The target is a bacterial protein containing a polymerase beta nucleotidyltransferase domain. The site combines its N-terminal strand with a helix and strand near its C-terminus.

Target sequence: MKLEYDKEKLNKLCAKNRISYLGVFGSQARNEADINSDIDLLVEFFETPSLLKHVGIEYEFSENLFGNRKVDLITKRSLNKYIAPYVAKDLITLYESK

The starting binder is a 126-residue nanobody: EVQLVESGGGVVQPGGSLRLSCAASGFTYDNLAMYWYRQAAGIERELIASINYFGEAYYVDSVKGRFTISRDNSENTMYLQMNSLRAEDTGLYYCARNKGYIIGNILTIDLEPGYWGQGTLVTVSS

Folding the sequences together gives this model.
């Protein structure tokens, strides 16, 4: 599976949304992965957003960065025990604030 | 250009230990996951361990508790400490890394390993 994105746009979106960390891991980490559910991102925020804001950020990443591919933003706090080993296995950092 | 060179393989008796190294060069600084694979004769390569940027490790069940993966980012080197070796651990051990490239501002990353070393042979026999 390949991931393409504009690095400058990603940095701007992360800063805009007060993201401290963003990483990607393989869609096969979830047994529910299909061809239209493409991009699982591990995220940490400086301040946890509301659920509505969280969904809005997923939409911004999808539309503005990933060509309308579906984006799931998963916080470290919301990782379940079935996903956490796969995140440890293949996490690739896309963004990290200082 | 990324190059991966494994070392530290050899012949040991069952129950023995070896420490493998994987030296990386040309490594761009945001590639965080690195992998150890092994290939026994007549079998496809299998993932045995990986380590992410934060040092969090993953192990397959057959090596968990016996093998320890680590990385030293200042030396661009990954290690595999192998203890309590068994005959079934015999094989060619590869380090691997994800493949990525940039054209203009666009970064493309393969989410599966795409750079491979040449392998280092581990033989466990009495």
């Amino acid at each position: 599976m390949k991931l393409e994105y504009d690095k400058e746009k990603l940095n701007k979106l992360c800063a805009k949304n007060r993201i401290s960390y963003l990483g990607v891991f393989g869609s096969q980490a979830r047994n529910e992965a299909d061809i239209n559910s493409d991009i699982d991102l591990l995220v940490e925020f400086f301040e946890t957003p509301s659920l509505l804001k969280h969904v809005g950020i997923e939409y911004e990443f999808s539309e503005n960065l990933f060509g309308n591919r579906k984006v799931d933003l998963i916080t470290k706090r919301s990782l379940n025990k079935y996903i956490a080993p796969y995140v440890a296995k293949d996490l690739i950092t896309l963004y990290e604030s200082k | 250009e990324v190059q991966l060179v494994e070392s530290g393989g050899g012949v040991v008796q069952p129950g023995g230990s070896l420490r493998l190294s994987c030296a990386a060069s040309g490594f761009t600084y945001d590639n965080l996951a690195m992998y150890w694979y092994r290939q026994a004769a007549g079998i496809e390569r299998e993932l045995i361990a990986s380590i992410n940027y934060f040092g969090e490790a993953y192990y397959v069940d057959s090596v968990k508790g016996r093998f320890t993966i680590s990385r030293d980012n200042s030396e661009n080197t990954m290690y595999l400490q192998m203890n309590s070796l068994r005959a079934e651990d015999t094989g060619l051990y590869y380090c691997a890394r994800n493949k990525g490239y940039i054209i203009g501002n666009i970064l493309t990353i393969d989410l599966e390993p795409g750079y491979w070393g040449q392998g280092t042979l581990v033989t466990v026999s009495s």

Numbering runs sequentially along each chain, without an antibody scheme. All structures and outcomes here are computed predictions, untested by experiment. Each mutant is built on and compared with the incumbent, the best design so far.

## Ser50Gly

Swapping in Ser50Gly is predicted to leave the nanobody a far weaker binder. Ser50, in CDR2, hydrogen-bonds to the backbone of target Lys89. Glycine has no hydroxyl to offer and makes the chain more flexible. Either could matter, but the mutant cannot be placed reliably on the target.

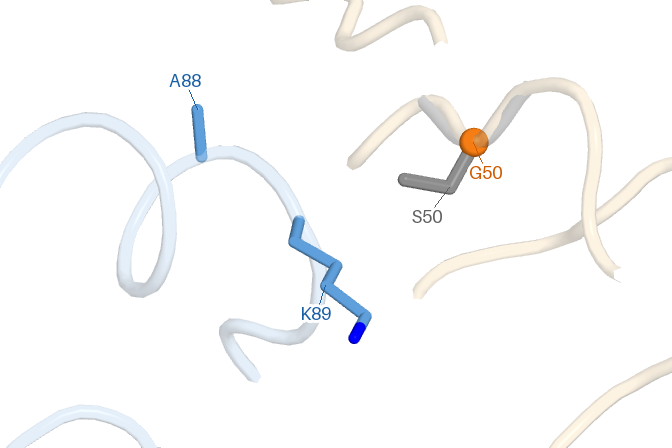
Ser50Gly overlaid on the earlier pose near target Ala88 and Lys89, with the old side chain gray, the new residue orange and the target blue. Here and below, any dashes link polar atoms that lie close in one sampled model; the discussion ignores those that don't recur across predictions.

## Tyr35His, Asn52Tyr and Ile106His

What Tyr35His, Asn52Tyr and Ile106His together do to predicted binding is weaken it severely. In the incumbent, Tyr35 in CDR1 grazes target Lys89 and Asp90, Asn52 in CDR2 rests against target Leu91, and Ile106 in CDR3 lies on target Tyr5 and Asp6. No dependable complex emerges, and the blame cannot be divided.

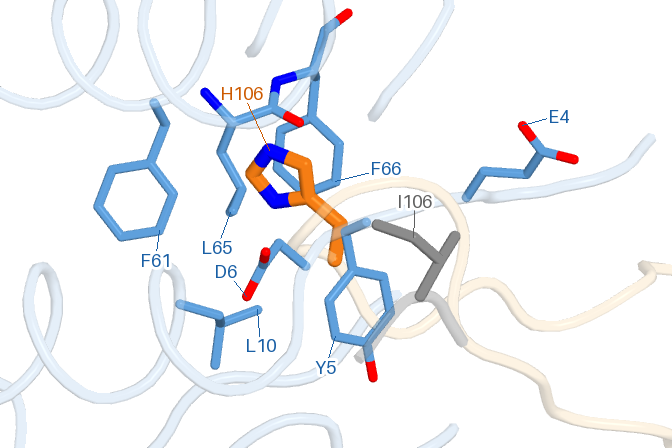
Ile106His overlaid on the earlier pose, with target residues including Glu4, Tyr5 and Asp6.

## Tyr58Glu, Ile106Tyr and Asp110Glu

The Tyr58Glu, Ile106Tyr and Asp110Glu mutations badly compromise predicted affinity. Besides changing position 106, they alter CDR2's contact with target Lys89 (through Tyr58) and CDR3's with target Lys2 (through Asp110). Glutamates near lysines sound attractive, but may not repay the loss of aromatic packing. Without a trustworthy pose, that remains a guess.

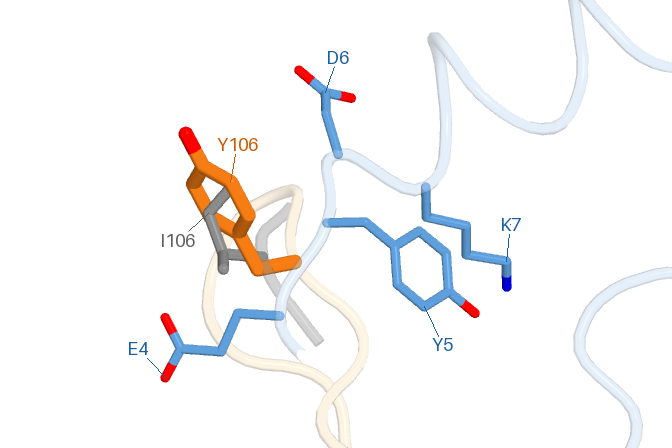
Ile106Tyr beside target Glu4, Tyr5, Asp6 and Lys7.

## Ser50Asp, Tyr58His and Leu107Thr

Swapping in Ser50Asp, Tyr58His and Leu107Thr is expected to give a weaker binder. The first two replace residues touching target Lys89. The third shortens a CDR3 side chain that leans on target Tyr5, where the two backbones also hydrogen-bond. The mutant's placement is uncertain, and any of the three could be responsible.

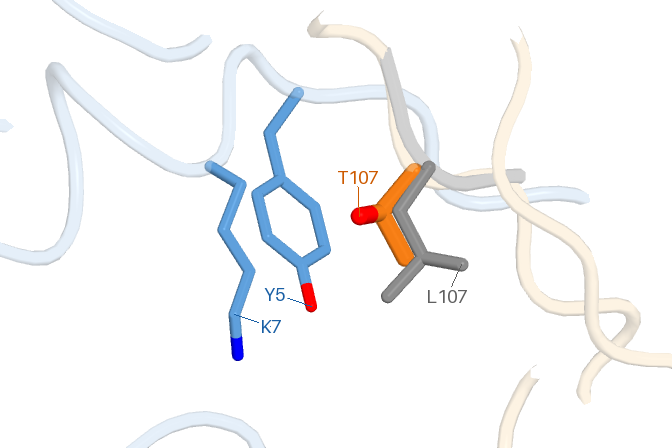
Leu107Thr with target Tyr5 and Lys7.

## Ile109Tyr

What Ile109Tyr does to modelled binding is weaken it, so the starting design remains the incumbent. Ile109 in CDR3 pairs its backbone with target Leu3 and sets its side chain against target Ile92. A longer, polar-tipped ring probably fits that hydrophobic spot poorly, though no reliable pose confirms it.

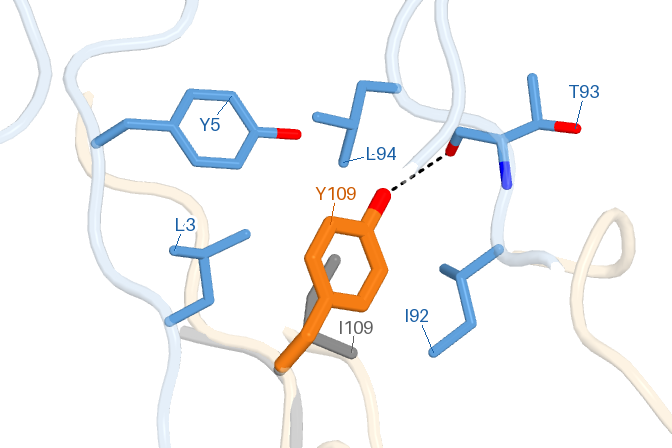
Ile109Tyr among target Leu3, Tyr5, Ile92 and Leu94.

## Ala33Val

The Ala33Val mutation boosts predicted affinity and is carried forward. Ala33 in CDR1 touches target Asp90, whereas valine reaches target Ile92. The added hydrophobic contact apparently outweighs what is lost elsewhere: Phe54's packing against target Tyr21 and Leu91, and Thr108's against target Glu4.

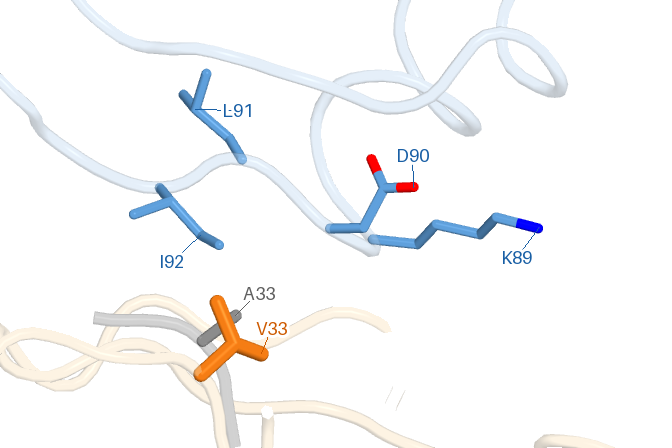
Ala33Val facing target Lys89, Asp90, Leu91 and Ile92.

## Leu107Ile

Swapping in Leu107Ile is predicted to make a stronger binder, which becomes the incumbent. Isoleucine keeps the backbone hydrogen bond and packing with target Tyr5, and adds contact with target Lys7. Beta-branched residues also favor extended backbones, which may help where CDR3 runs alongside the target's strand.

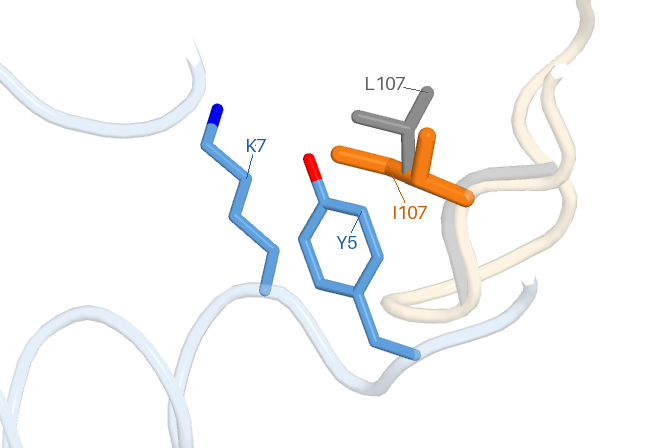
Leu107Ile with target Tyr5 and Lys7.

## Glu112Asp

What Glu112Asp does to computed binding is leave it about as is, and the swap is not kept. Glu112 in CDR3 only brushes target Met1, while the shorter aspartate hydrogen-bonds to that residue's backbone. Meanwhile, Tyr35 loses its packing against target Asp90, so the changes may cancel.

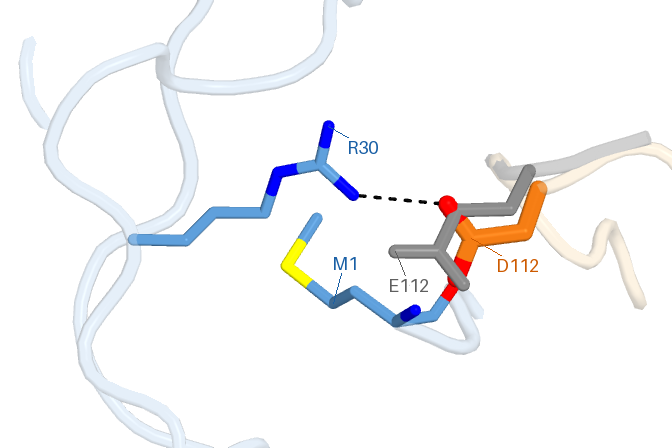
Glu112Asp near target Met1 and Arg30.

## Phe54Asn

The Phe54Asn mutation raises predicted affinity and joins the incumbent. Before the swap, this CDR2 ring rests on target Thr93. Asparagine hydrogen-bonds to that threonine instead, and nearby Asn52 gains a bond to the backbone of target Leu91, although the binder's Leu32 loses contact with target Ile92. A small polar group seems to suit this edge better than a bulky ring.

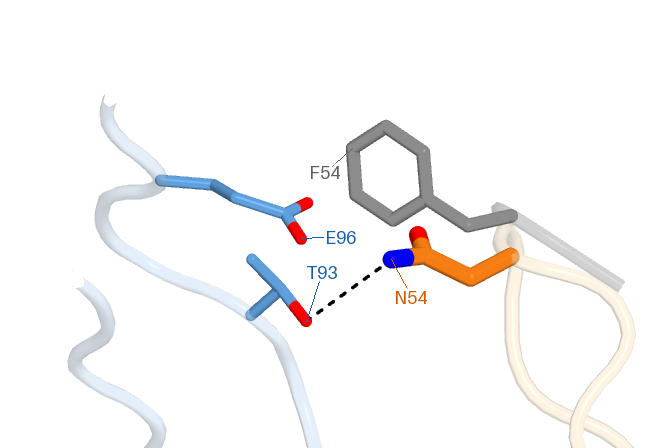
Phe54Asn beside target Thr93 and Glu96.

## Asn31Val, Ser50Trp and Thr108Gly

Swapping in Asn31Val, Ser50Trp and Thr108Gly is expected to leave a far weaker binder. Val31 in CDR1 gives up asparagine's hydrogen bond to the backbone of target Thr93. Trp50 trades serine's hydrogen bond for packing against target Ala88 and Lys89. Gly108, like threonine, only skims target Leu3 and Glu4.

Elsewhere in the binder, Asn52 and Asn54 lose their hydrogen bonds and Val33 loses a contact with target Asp90, while Tyr101 gains a bond to target Glu4. The broken polar network is a plausible cause, but no single swap is isolated.

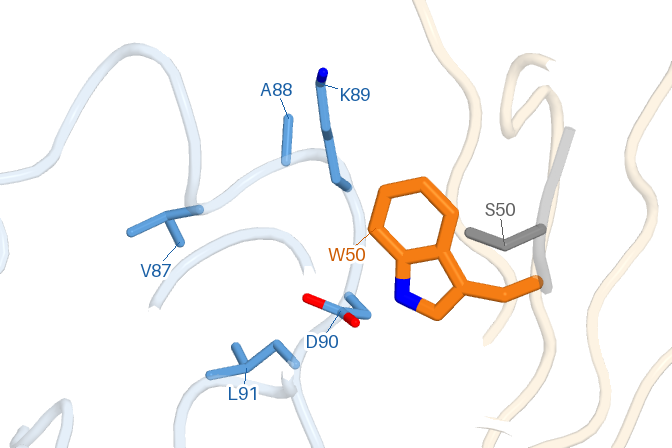
Ser50Trp against target Val87 through Leu91.

## Ile107Met

What Ile107Met does to predicted binding is weaken it, so isoleucine stays. Methionine preserves both interactions with target Tyr5 but, like leucine, misses target Lys7, which suggests that this contact matters. The binder also loses hydrogen bonds from Asn31 and Asn52, and Tyr58's contact with target Ala88.

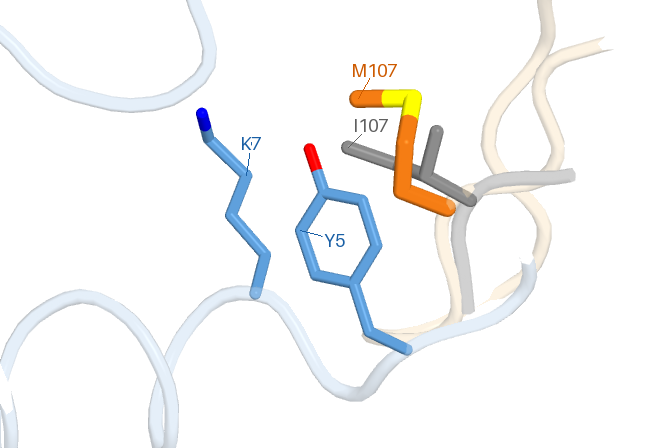
Ile107Met with target Tyr5 and Lys7.

## Thr108Val

The Thr108Val mutation leaves predicted affinity about level and is not retained. Threonine's light touch on target Leu3 and Glu4 becomes firmer packing against target Lys2 and Glu4, but neighboring Ile106 comes off target Tyr5. Contact seems merely to shift along the strand.

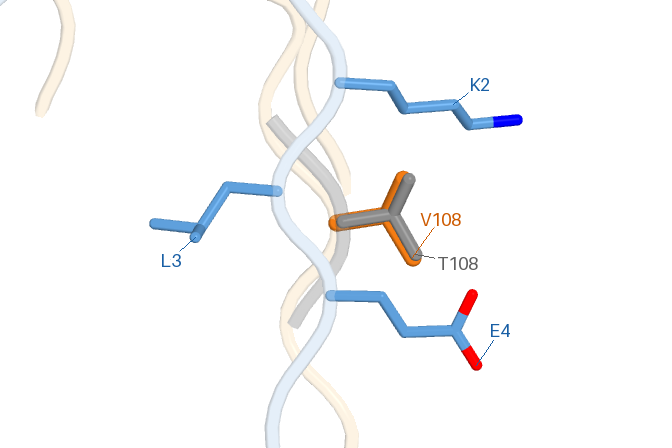
Thr108Val alongside target Lys2, Leu3 and Glu4.

## Asn31Gly

Swapping in Asn31Gly is predicted to give an about equally good binder, so the incumbent stands. Glycine uses its own backbone to bond to that of target Thr93, replacing the side-chain bond. Also in CDR1, Tyr29 gains hydrogen bonds to target Tyr5 and Thr93, and Leu32 meets target Ile92. Losses in CDR2 may offset this: Asn52 and Asn54 give up their bonds, and Tyr58 leaves target Ala88.

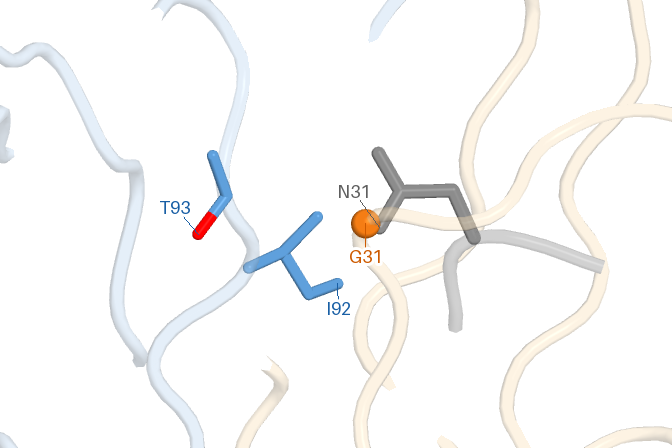
Asn31Gly next to target Ile92 and Thr93.

## Gly100Ala

What Gly100Ala does to modelled binding is leave it essentially unchanged, and the incumbent holds. Neither residue at this CDR3 position makes lasting contact with the target. Elsewhere, Leu32 replaces Val33 against target Ile92, Asn52 moves its hydrogen bond from target Leu91 to target Ala88, and Asn31 loses its bond to target Thr93.

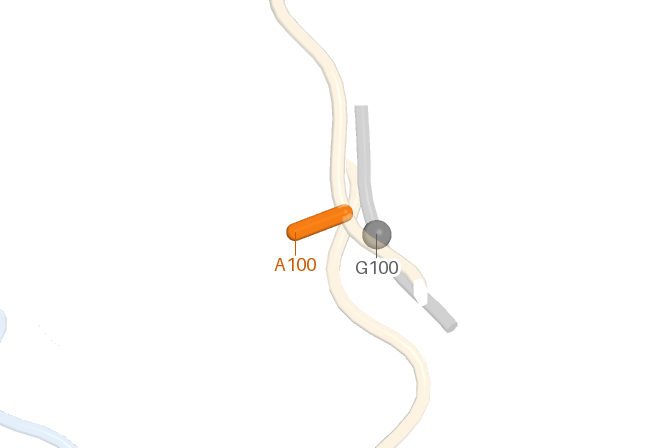
Gly100Ala, with no target residue close enough to draw.

## Asn31Gly, Gly100Ala and Tyr101Thr

The Asn31Gly, Gly100Ala and Tyr101Thr mutations together boost predicted affinity, and all three are kept. Gly31 and Tyr29 form the bonds seen with Asn31Gly alone. Val33 shifts from target Ile92 to target Leu91, while Asn52 and Asn54 lose their bonds to target Leu91 and Thr93.

Binder positions 100 and 101 have no stable target contact before or after. Since the first two swaps are neutral singly, the gain presumably needs Tyr101Thr, alone or in combination. The contacts do not explain it.

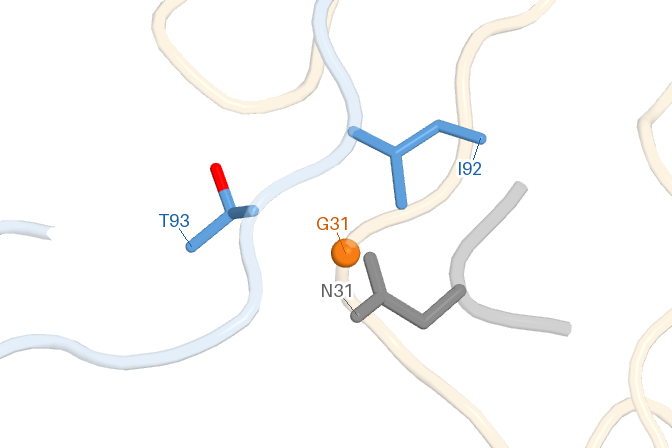
Asn31Gly in the triple mutant, next to target Ile92 and Thr93.

## Glu56Gln

Swapping in Glu56Gln is expected to leave the nanobody about as good a binder, and the incumbent keeps its glutamate. Glu56 in CDR2 forms a salt bridge with target Lys76. Glutamine, similar in size but uncharged, gives that up and settles against target Ala88. The new packing may compensate, or the salt bridge may contribute little to begin with.

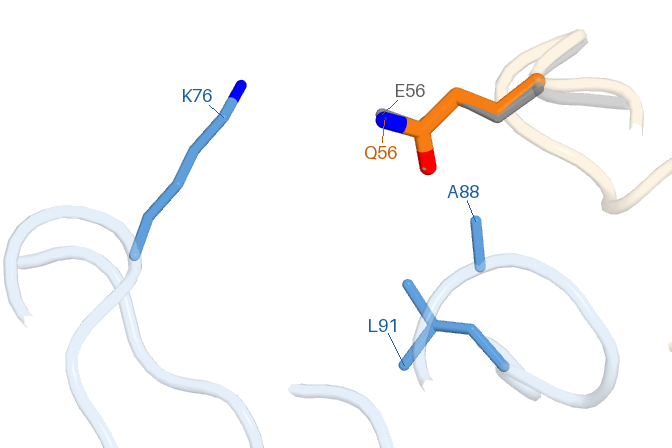
Glu56Gln near target Lys76, Ala88 and Leu91.

## The best design and what the target wants

The best design carries Asn31Gly, Ala33Val, Phe54Asn, Gly100Ala, Tyr101Thr and Leu107Ile. It is predicted to bind far better than the start, with a confidently modelled interface.

Final sequence: EVQLVESGGGVVQPGGSLRLSCAASGFTYDGLVMYWYRQAAGIERELIASINYNGEAYYVDSVKGRFTISRDNSENTMYLQMNSLRAEDTGLYYCARNKATIIGNIITIDLEPGYWGQGTLVTVSS

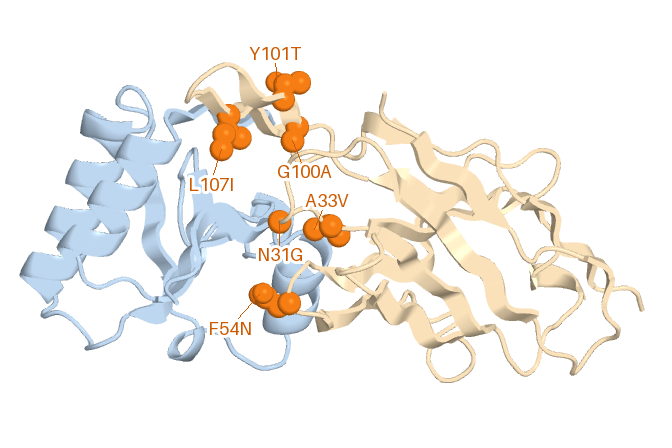
The final complex, with the target pale blue, the binder pale orange and side chains that differ from the start as orange spheres.

The predictions favor a CDR3 that pairs like a beta strand, with binder positions 105, 107, 109 and 111 bonding to the backbones of target Lys7, Tyr5, Leu3 and Met1. Isoleucine is the best residue tried at both 107 and 109.

Against the target's C-terminal patch, they favor compact side chains on the binder: hydrophobic valine at 33, and hydrogen-bonding serine at 50 and asparagine at 54, the last bonding to target Tyr21 in the final design. The binder's Tyr29, Tyr35, Asn52 and Tyr58 add contacts, though none is varied alone. Positions 31, 56, 108 and 112 tolerate the single swaps tried.

The predictions argue against glycine at 50, methionine at 107 and tyrosine at 109. An extra contact alone is a poor guide, because a gain at one position often comes with a loss at another.